Designing a nanobody against bacterial ThiS

The target, the thiamine biosynthesis protein ThiS: MNELSIVLNGESFKLNKQVSITELFKVLDLSSKFMAVEINDEIIFRSSWDSYLINENDKVELVRAIGGG

The starting nanobody: QVQLQESGGGLVQPGGSLRLSCAASGRTSSIVGMSWFRQAPGKEREFVATAEWRDDSTFYADSVQGRFTVSRDNAKNTVYLQMNSLKPEDTAVYYCAIGTRTSSGRQKTYWGQGTQVTVSS

Predicted structure:
Amino acid sequence: MNELSIVLNGESFKLNKQVSITELFKVLDLSSKFMAVEINDEIIFRSSWDSYLINENDKVELVRAIGGG
Amino acid sequence: QVQLQESGGGLVQPGGSLRLSCAASGRTSSIVGMSWFRQAPGKEREFVATAEWRDDSTFYADSVQGRFTVSRDNAKNTVYLQMNSLKPEDTAVYYCAIGTRTSSGRQKTYWGQGTQVTVSS
Repeated sequence: MNELSIVLNGESFKLNKQVSITELFKVLDLSSKFMAVEINDEIIFRSSWDSYLINENDKVELVRAIGGG
Repeated sequence: QVQLQESGGGLVQPGGSLRLSCAASGRTSSIVGMSWFRQAPGKEREFVATAEWRDDSTFYADSVQGRFTVSRDNAKNTVYLQMNSLKPEDTAVYYCAIGTRTSSGRQKTYWGQGTQVTVSS
């Protein structure tokens, strides 16, 4: 059992296993289409989401972001 | 190492426009994107807009969508933030940030020093 805890949008959140940012959206049943991701006060760009593994105690902020293009 | 040069801030009347620039230099081949944040006095820094390097997609916070536009000059590794229809609540220090991919697969972020934007009559 590889549970870990993160701070998600300012609240404690427990994950059953380590996940990538992409997998986090699946765990939360959220579309990532209109979202930006901050981890520990830094934007993690979409090209990194599949490979970026979330760690114990990461501060994760999911922020609404709307495509402009 | 990556160096950032921000410019374009200033004082403007409500309804006015400003264009911010953020130019990256140095070891730019690993850049994955550039973003804009802002911080008003007494508030936390908040996301404004981002540009993805791979596909040139852009994304905006709700509070600026339709008024701000990010564009990119690929030849200069420069991102612009065109701010139109400015409101007093847009007053803040605006920060440019870039992300680079590290050899470990994580991301390293470089921050500019900030440029003041003041919207006041």

The site centers on target residues D41 to S48, where an acidic patch leads into the hydrophobic run I43, I44 and F45 and then a helix carrying R46 and S47. Target A36, V63, A65 and I66 lie on one side, and S51 and Y52 on the other. The nanobody reaches this surface with all three CDRs and with framework residues such as F37 and F47. Numbering is sequential along each chain, with no antibody scheme.

Nothing here was measured: the structures and all effects on binding are model predictions. Each variant is built on and compared with the best design so far, called the reference.

With G33I/S35Y/G99D, predicted affinity falls steeply, and the model cannot place the binder reliably. In the starting design, binder S35 in CDR1 rests against target F45, while G33 and CDR3 residue G99 just graze it. All three replacements add bulk around that ring and one adds charge, so crowding is a plausible cause.

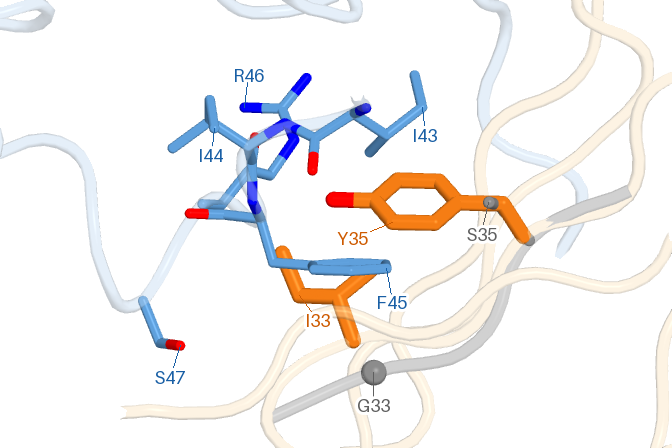
S35Y and G33I, overlaid on the reference pose near target I43 to S47, with old side chains gray, new ones orange and target residues blue. The close-ups each come from a single predicted structure, whose polar contacts are dashed; the text goes by what most predictions agree on, which may be fewer bonds.

For E52L/R101E/Q107M, the computed verdict is strongly unfavorable, again without a dependable pose. Binder E52 in CDR2 hydrogen-bonds to the backbone of target R46. In CDR3, R101 bonds to the backbone of target S47, and Q107 to that of I43 and F45. Leucine and methionine cannot stand in for those polar groups, and glutamate turns a donor into an acceptor, so any of the three could be responsible.

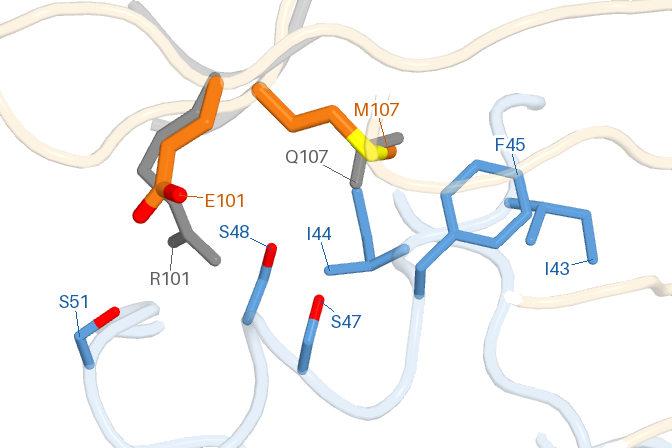
Q107M and R101E, overlaid on the reference pose near target I43 to F45, S47, S48 and S51.

The G33N/E52R variant is predicted to bind far more weakly than the reference, and its position is uncertain. Arginine at binder 52 puts a positive charge next to target R46 and removes the carboxylate that bonded to its backbone. Asparagine at 33 may also need room that glycine did not.

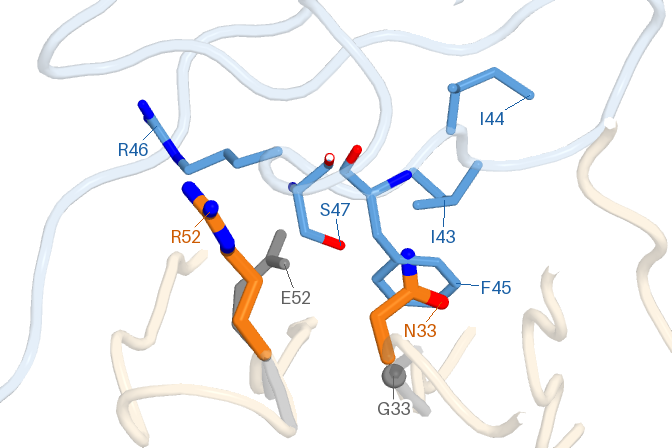
E52R and G33N, overlaid on the reference pose near target I43 to S47.

I98S/R101K is predicted to strengthen binding and becomes the reference. Serine at CDR3 position 98 only grazes target F45, as isoleucine did, and lysine at 101 still donates a hydrogen bond to the target S47 backbone. The new contact is elsewhere, a hydrogen bond from binder Q107 to target S48. The loop may settle better, but neither replacement can be credited separately.

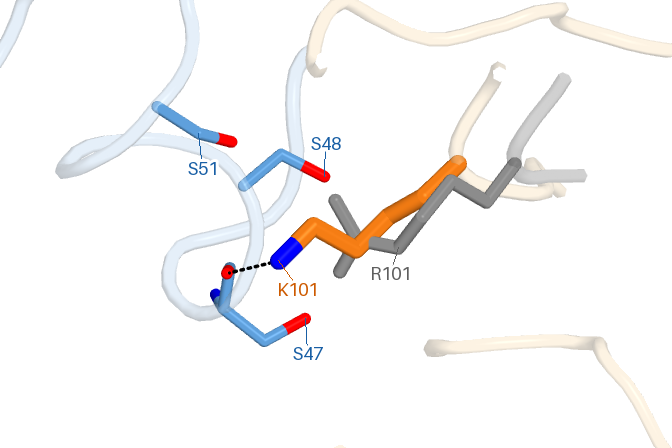
R101K beside target S47, S48 and S51.

After G33K/G105F, modelled binding moves sharply downward and no clear pose emerges. Binder G105 in CDR3 uses its backbone to hydrogen-bond with target S51, and G33 lies by target F45. Glycine permits close approaches and unusual backbone angles, and large side chains could take away either.

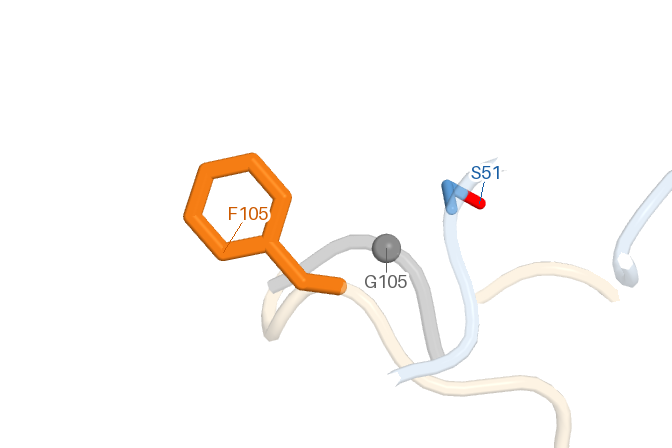
G105F, overlaid on the reference pose beside target S51.

When S35T/T109K is present, the binder's predicted hold loosens greatly, leaving its placement in doubt. Binder T109 in CDR3 touches and hydrogen-bonds to target E42. Lysine would complement that charge, but may be too long for a contact made by a short hydroxyl side chain. Threonine at 35 meanwhile adds a methyl group where serine already meets target I43 and F45.

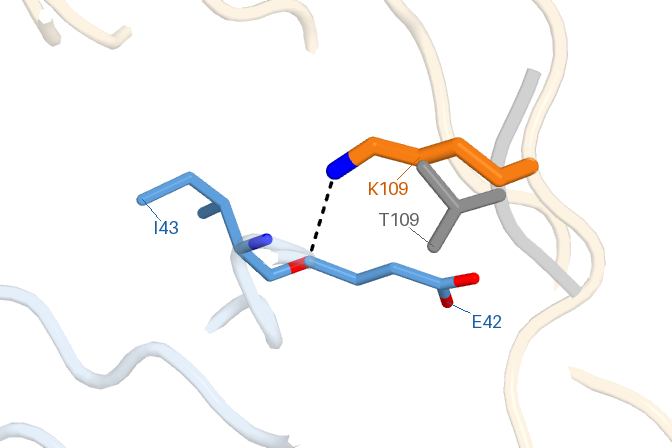
T109K beside target E42 and I43.

With F59T/R106L/Q107Y, expected affinity drops a long way, and the model finds no trustworthy complex. Binder F59 in CDR2 had covered target R46 and A65 to G67. Binder R106 in CDR3 had hydrogen-bonded to target Y52 and the L53 backbone and formed a salt bridge with D58. Leucine can make none of those bonds, and tyrosine at 107 is unlikely to reproduce glutamine's grip on the target backbone.

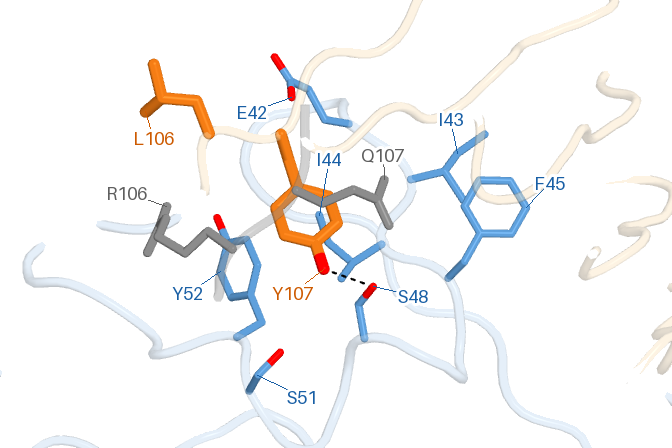
Q107Y and R106L, overlaid on the reference pose near target E42 to F45, S48, S51 and Y52.

For V32L/R54L/F59V, the computed verdict is favorable, and all three replacements are carried forward. Binder L32 in CDR1 stays on target F45. In CDR2, L54 touches target R46 as well as S47, the smaller V59 settles on A36 and A65, and binder D55 gains a salt bridge to R46. Removing a positive charge near that target arginine may favor the pairing, though the replacements are not separated here. The gain comes despite a few lost contacts, including binder S35 with target F45 and binder F47 with target A36.

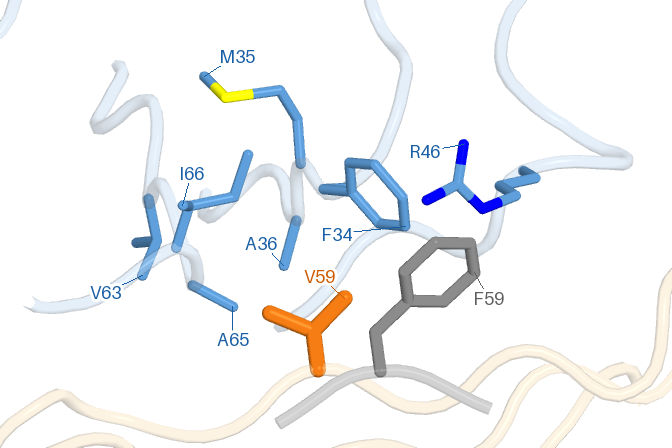
F59V among target F34 to A36, R46, V63, A65 and I66.

Binding of the G105I/R106I/Q107K variant is predicted to be much weaker than that of the reference, with no settled pose. These consecutive CDR3 residues had bonded to target S51, to Y52, L53 and D58, and to the I43 and F45 backbone, respectively. Two branched hydrocarbons and a lysine probably disturb both the loop's shape and its hydrogen bonding.

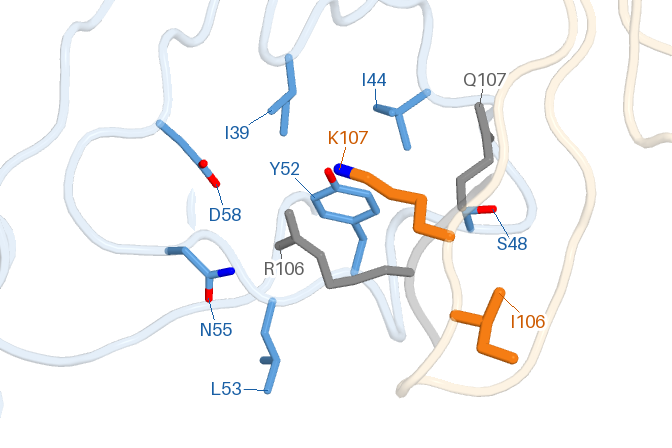
R106I and Q107K, overlaid on the reference pose near target I44, S48, Y52, L53 and D58.

G33F/D55Y/S104T is predicted to weaken binding severely, and the binder cannot be placed with confidence. Tyrosine at binder 55 cannot keep the salt bridge to target R46, and phenylalanine at 33 brings a whole ring up to target F45. Binder S104 in CDR3 only brushed target S51, making it the least obvious suspect.

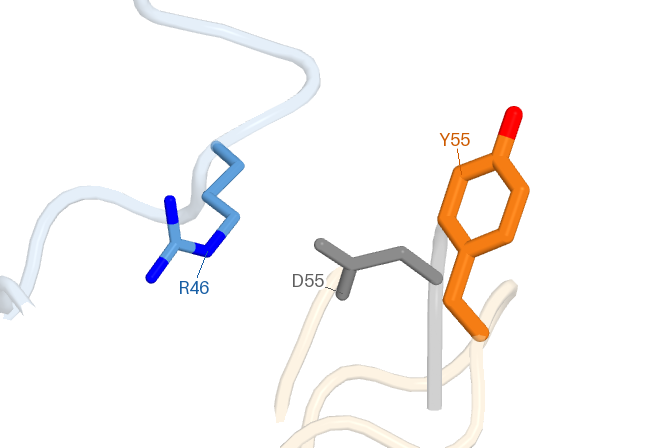
D55Y, overlaid on the reference pose beside target R46.

After L32I, modelled binding moves neither up nor down to any real extent, so leucine stays. Isoleucine lies against target F45 just as leucine does. Binder K101 gains packing on target S47, and Q107 shows a hydrogen bond to S48, without an evident benefit. That bond alone is therefore no guarantee of improvement.

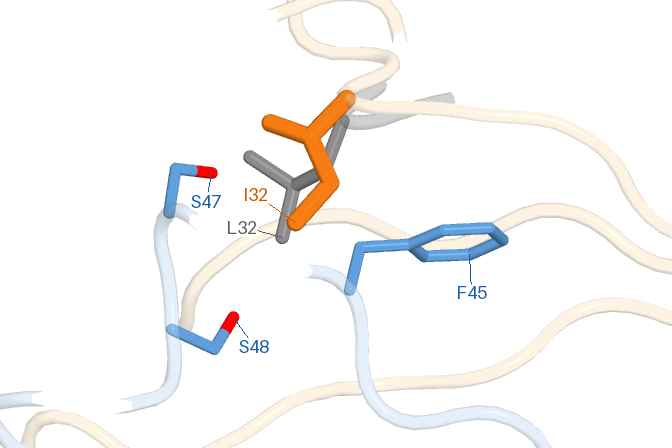
L32I beside target F45, S47 and S48.

With E52L/V59F/Q107L in place, the predicted hold slackens drastically and the pose is unreliable. The two leucines remove polar groups that bonded to the target backbone at R46, I43 and F45, which may leave those backbone atoms covered but unpartnered. Phenylalanine also returns bulk to binder 59, over target A36 and A65.

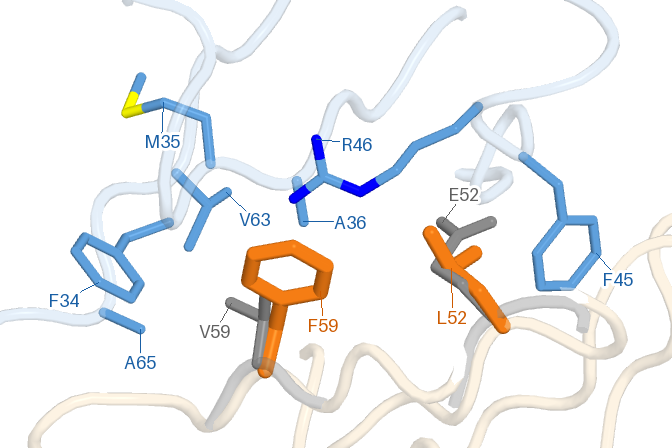
V59F and E52L, overlaid on the reference pose near target F34 to A36, F45, R46, V63 and A65.

With D55Y/Q107F, computed affinity falls heavily, and no convincing pose is found. Binder 55 gives up the charge that paired with target R46, and binder 107 the amide that bonded to the I43 and F45 backbone. Rings might seem suited to the neighborhood of target I44, F45 and Y52, but apparently do not make up for these polar contacts.

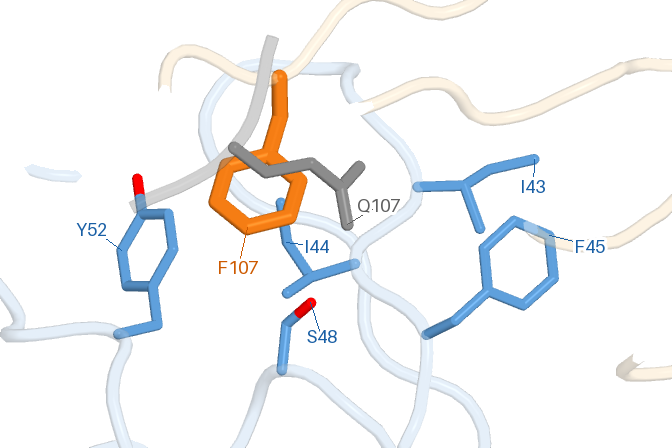
Q107F among target I43 to F45, S48 and Y52.

For E52D, the predicted verdict is favorable, and this becomes the reference. Aspartate keeps glutamate's packing on target F45 and R46 and its hydrogen bond to the R46 backbone. Binder D55 now also packs against R46, and framework Q65 against target I66, while binder Q107 loses its packing on F45. This single replacement suggests that the same charge on a shorter side chain lets CDR2 fit better around the arginine.

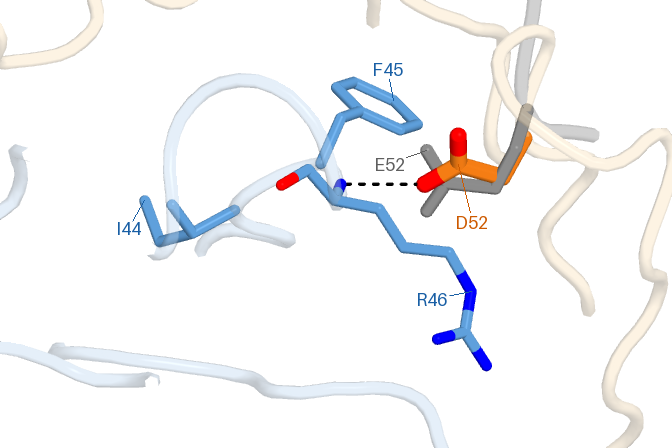
E52D beside target I44, F45 and R46.

The T50L/S98L/T109S variant is expected to bind much less well than the reference. Leucine at CDR2 position 50 extends from target I43 to F45 as well, L98 makes no lasting target contact, and S109 keeps the hydrogen bond to target E42 without threonine's packing. Binder D52 and L54 both lose their packing on target R46, and binder F37 loses target D41. The added bulk may shift the binder enough to cost more than it gains.

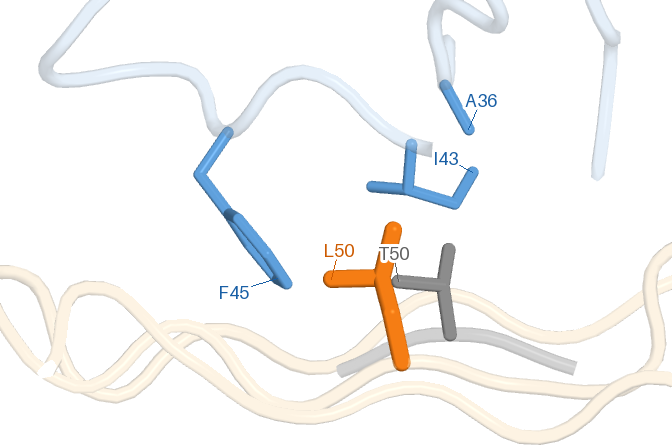
T50L beside target A36, I43 and F45.

D55G/V59F is predicted to weaken binding. Glycine at binder 55 loses both the salt bridge and the packing with target R46. Phenylalanine at 59 keeps target M35 and A36 and trades V63 for F34 and A65, while binder Q65 slips off target I66. The ring's wider reach does not rescue the pair.

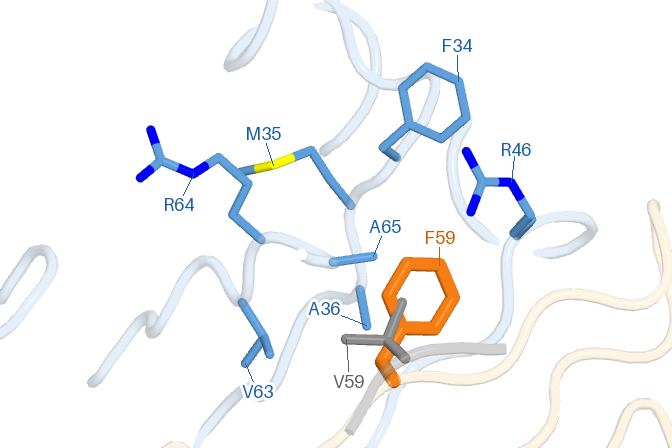
V59F, in the variant with D55G, among target F34 to A36, R46 and V63 to A65.

After V59F alone, modelled binding moves far downward. The ring makes the same new contacts with target F34 and A65 and again loses V63, and binder D55 no longer packs on target R46. Valine is thus preferred in this setting, perhaps because the ring interferes with the fit around R46. The contacts do not explain why the penalty is larger than when D55G was also present.

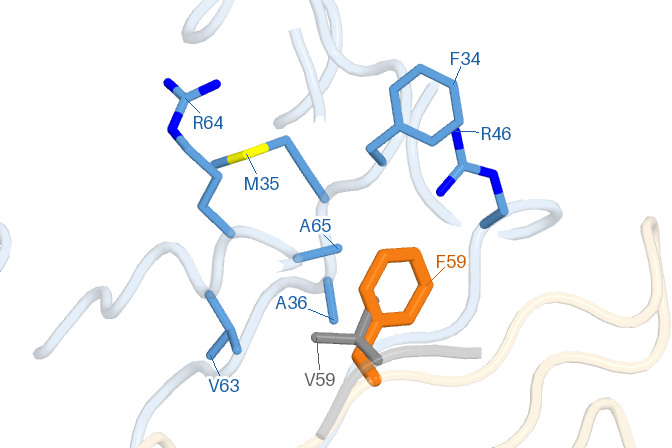
V59F on its own among target F34 to A36, R46 and V63 to A65.

When S35H/V59F/R106G is present, the expected hold weakens greatly and the model has no firm placement for the binder. Besides the already unfavorable phenylalanine, histidine enlarges binder 35 against target I43, and glycine removes the side chain that binder R106 laid on target Y52. Their separate costs are unknown.

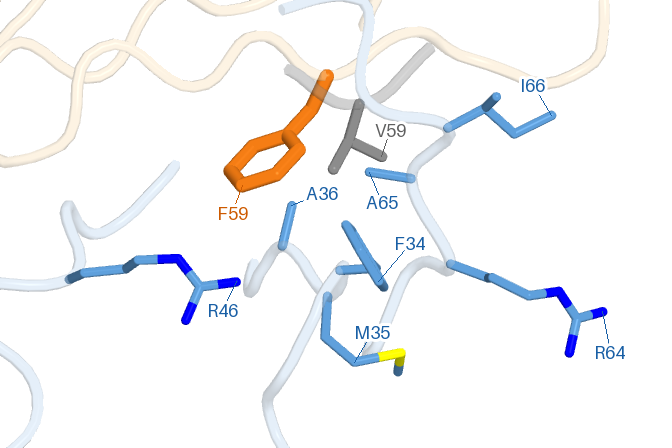
V59F, in the variant with S35H and R106G, among target F34 to A36, R46 and R64 to I66.

With L32N, predicted affinity stays about where it was, and the reference is unchanged. Asparagine still touches target F45 and adds a hydrogen bond to S47, while binder Q65 loses target I66. These may offset each other, but binder 32 evidently need not be hydrophobic.

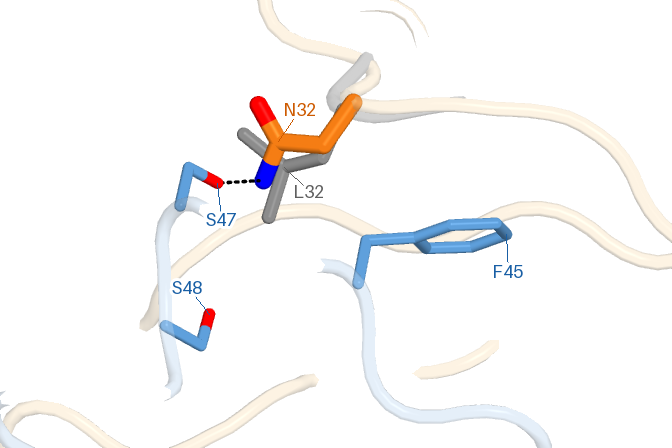
L32N beside target F45, S47 and S48.

The best design overall carries V32L/E52D/R54L/F59V/I98S/R101K. It is predicted to bind far better than the starting nanobody, with a confidently modelled interface.

Its sequence: QVQLQESGGGLVQPGGSLRLSCAASGRTSSILGMSWFRQAPGKEREFVATADWLDDSTVYADSVQGRFTVSRDNAKNTVYLQMNSLKPEDTAVYYCASGTKTSSGRQKTYWGQGTQVTVSS

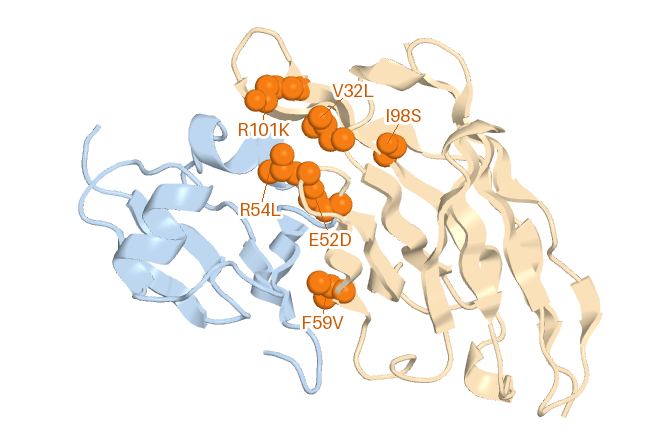
The final complex, with the target pale blue, the binder pale orange and the side chains that differ from the start as orange spheres.

The predictions favor a binder that covers the hydrophobic center of this site without crowding it. Binder F37, F47, S35 and T50 gather around target I43, and position 32 meets target F45 about equally well with leucine, isoleucine or asparagine. Around target R46, they favor short acidic side chains at binder 52 and 55, with an uncharged leucine at 54. Over target M35, A36 and V63, binder 59 does better as valine than as phenylalanine.

In CDR3, the favored design keeps its hydrogen bonds: K101 to the target S47 backbone, G105 to S51, Q107 to S48 and the I43 and F45 backbone, and T109 to E42, with R106 lying on target Y52. The predictions argue against enlarging binder G33, S35 or G105, replacing Q107 or R106, or removing the acids near target R46. Those warnings come from combined replacements, so they are less certain position by position than the preferences for D52 over glutamate and V59 over phenylalanine.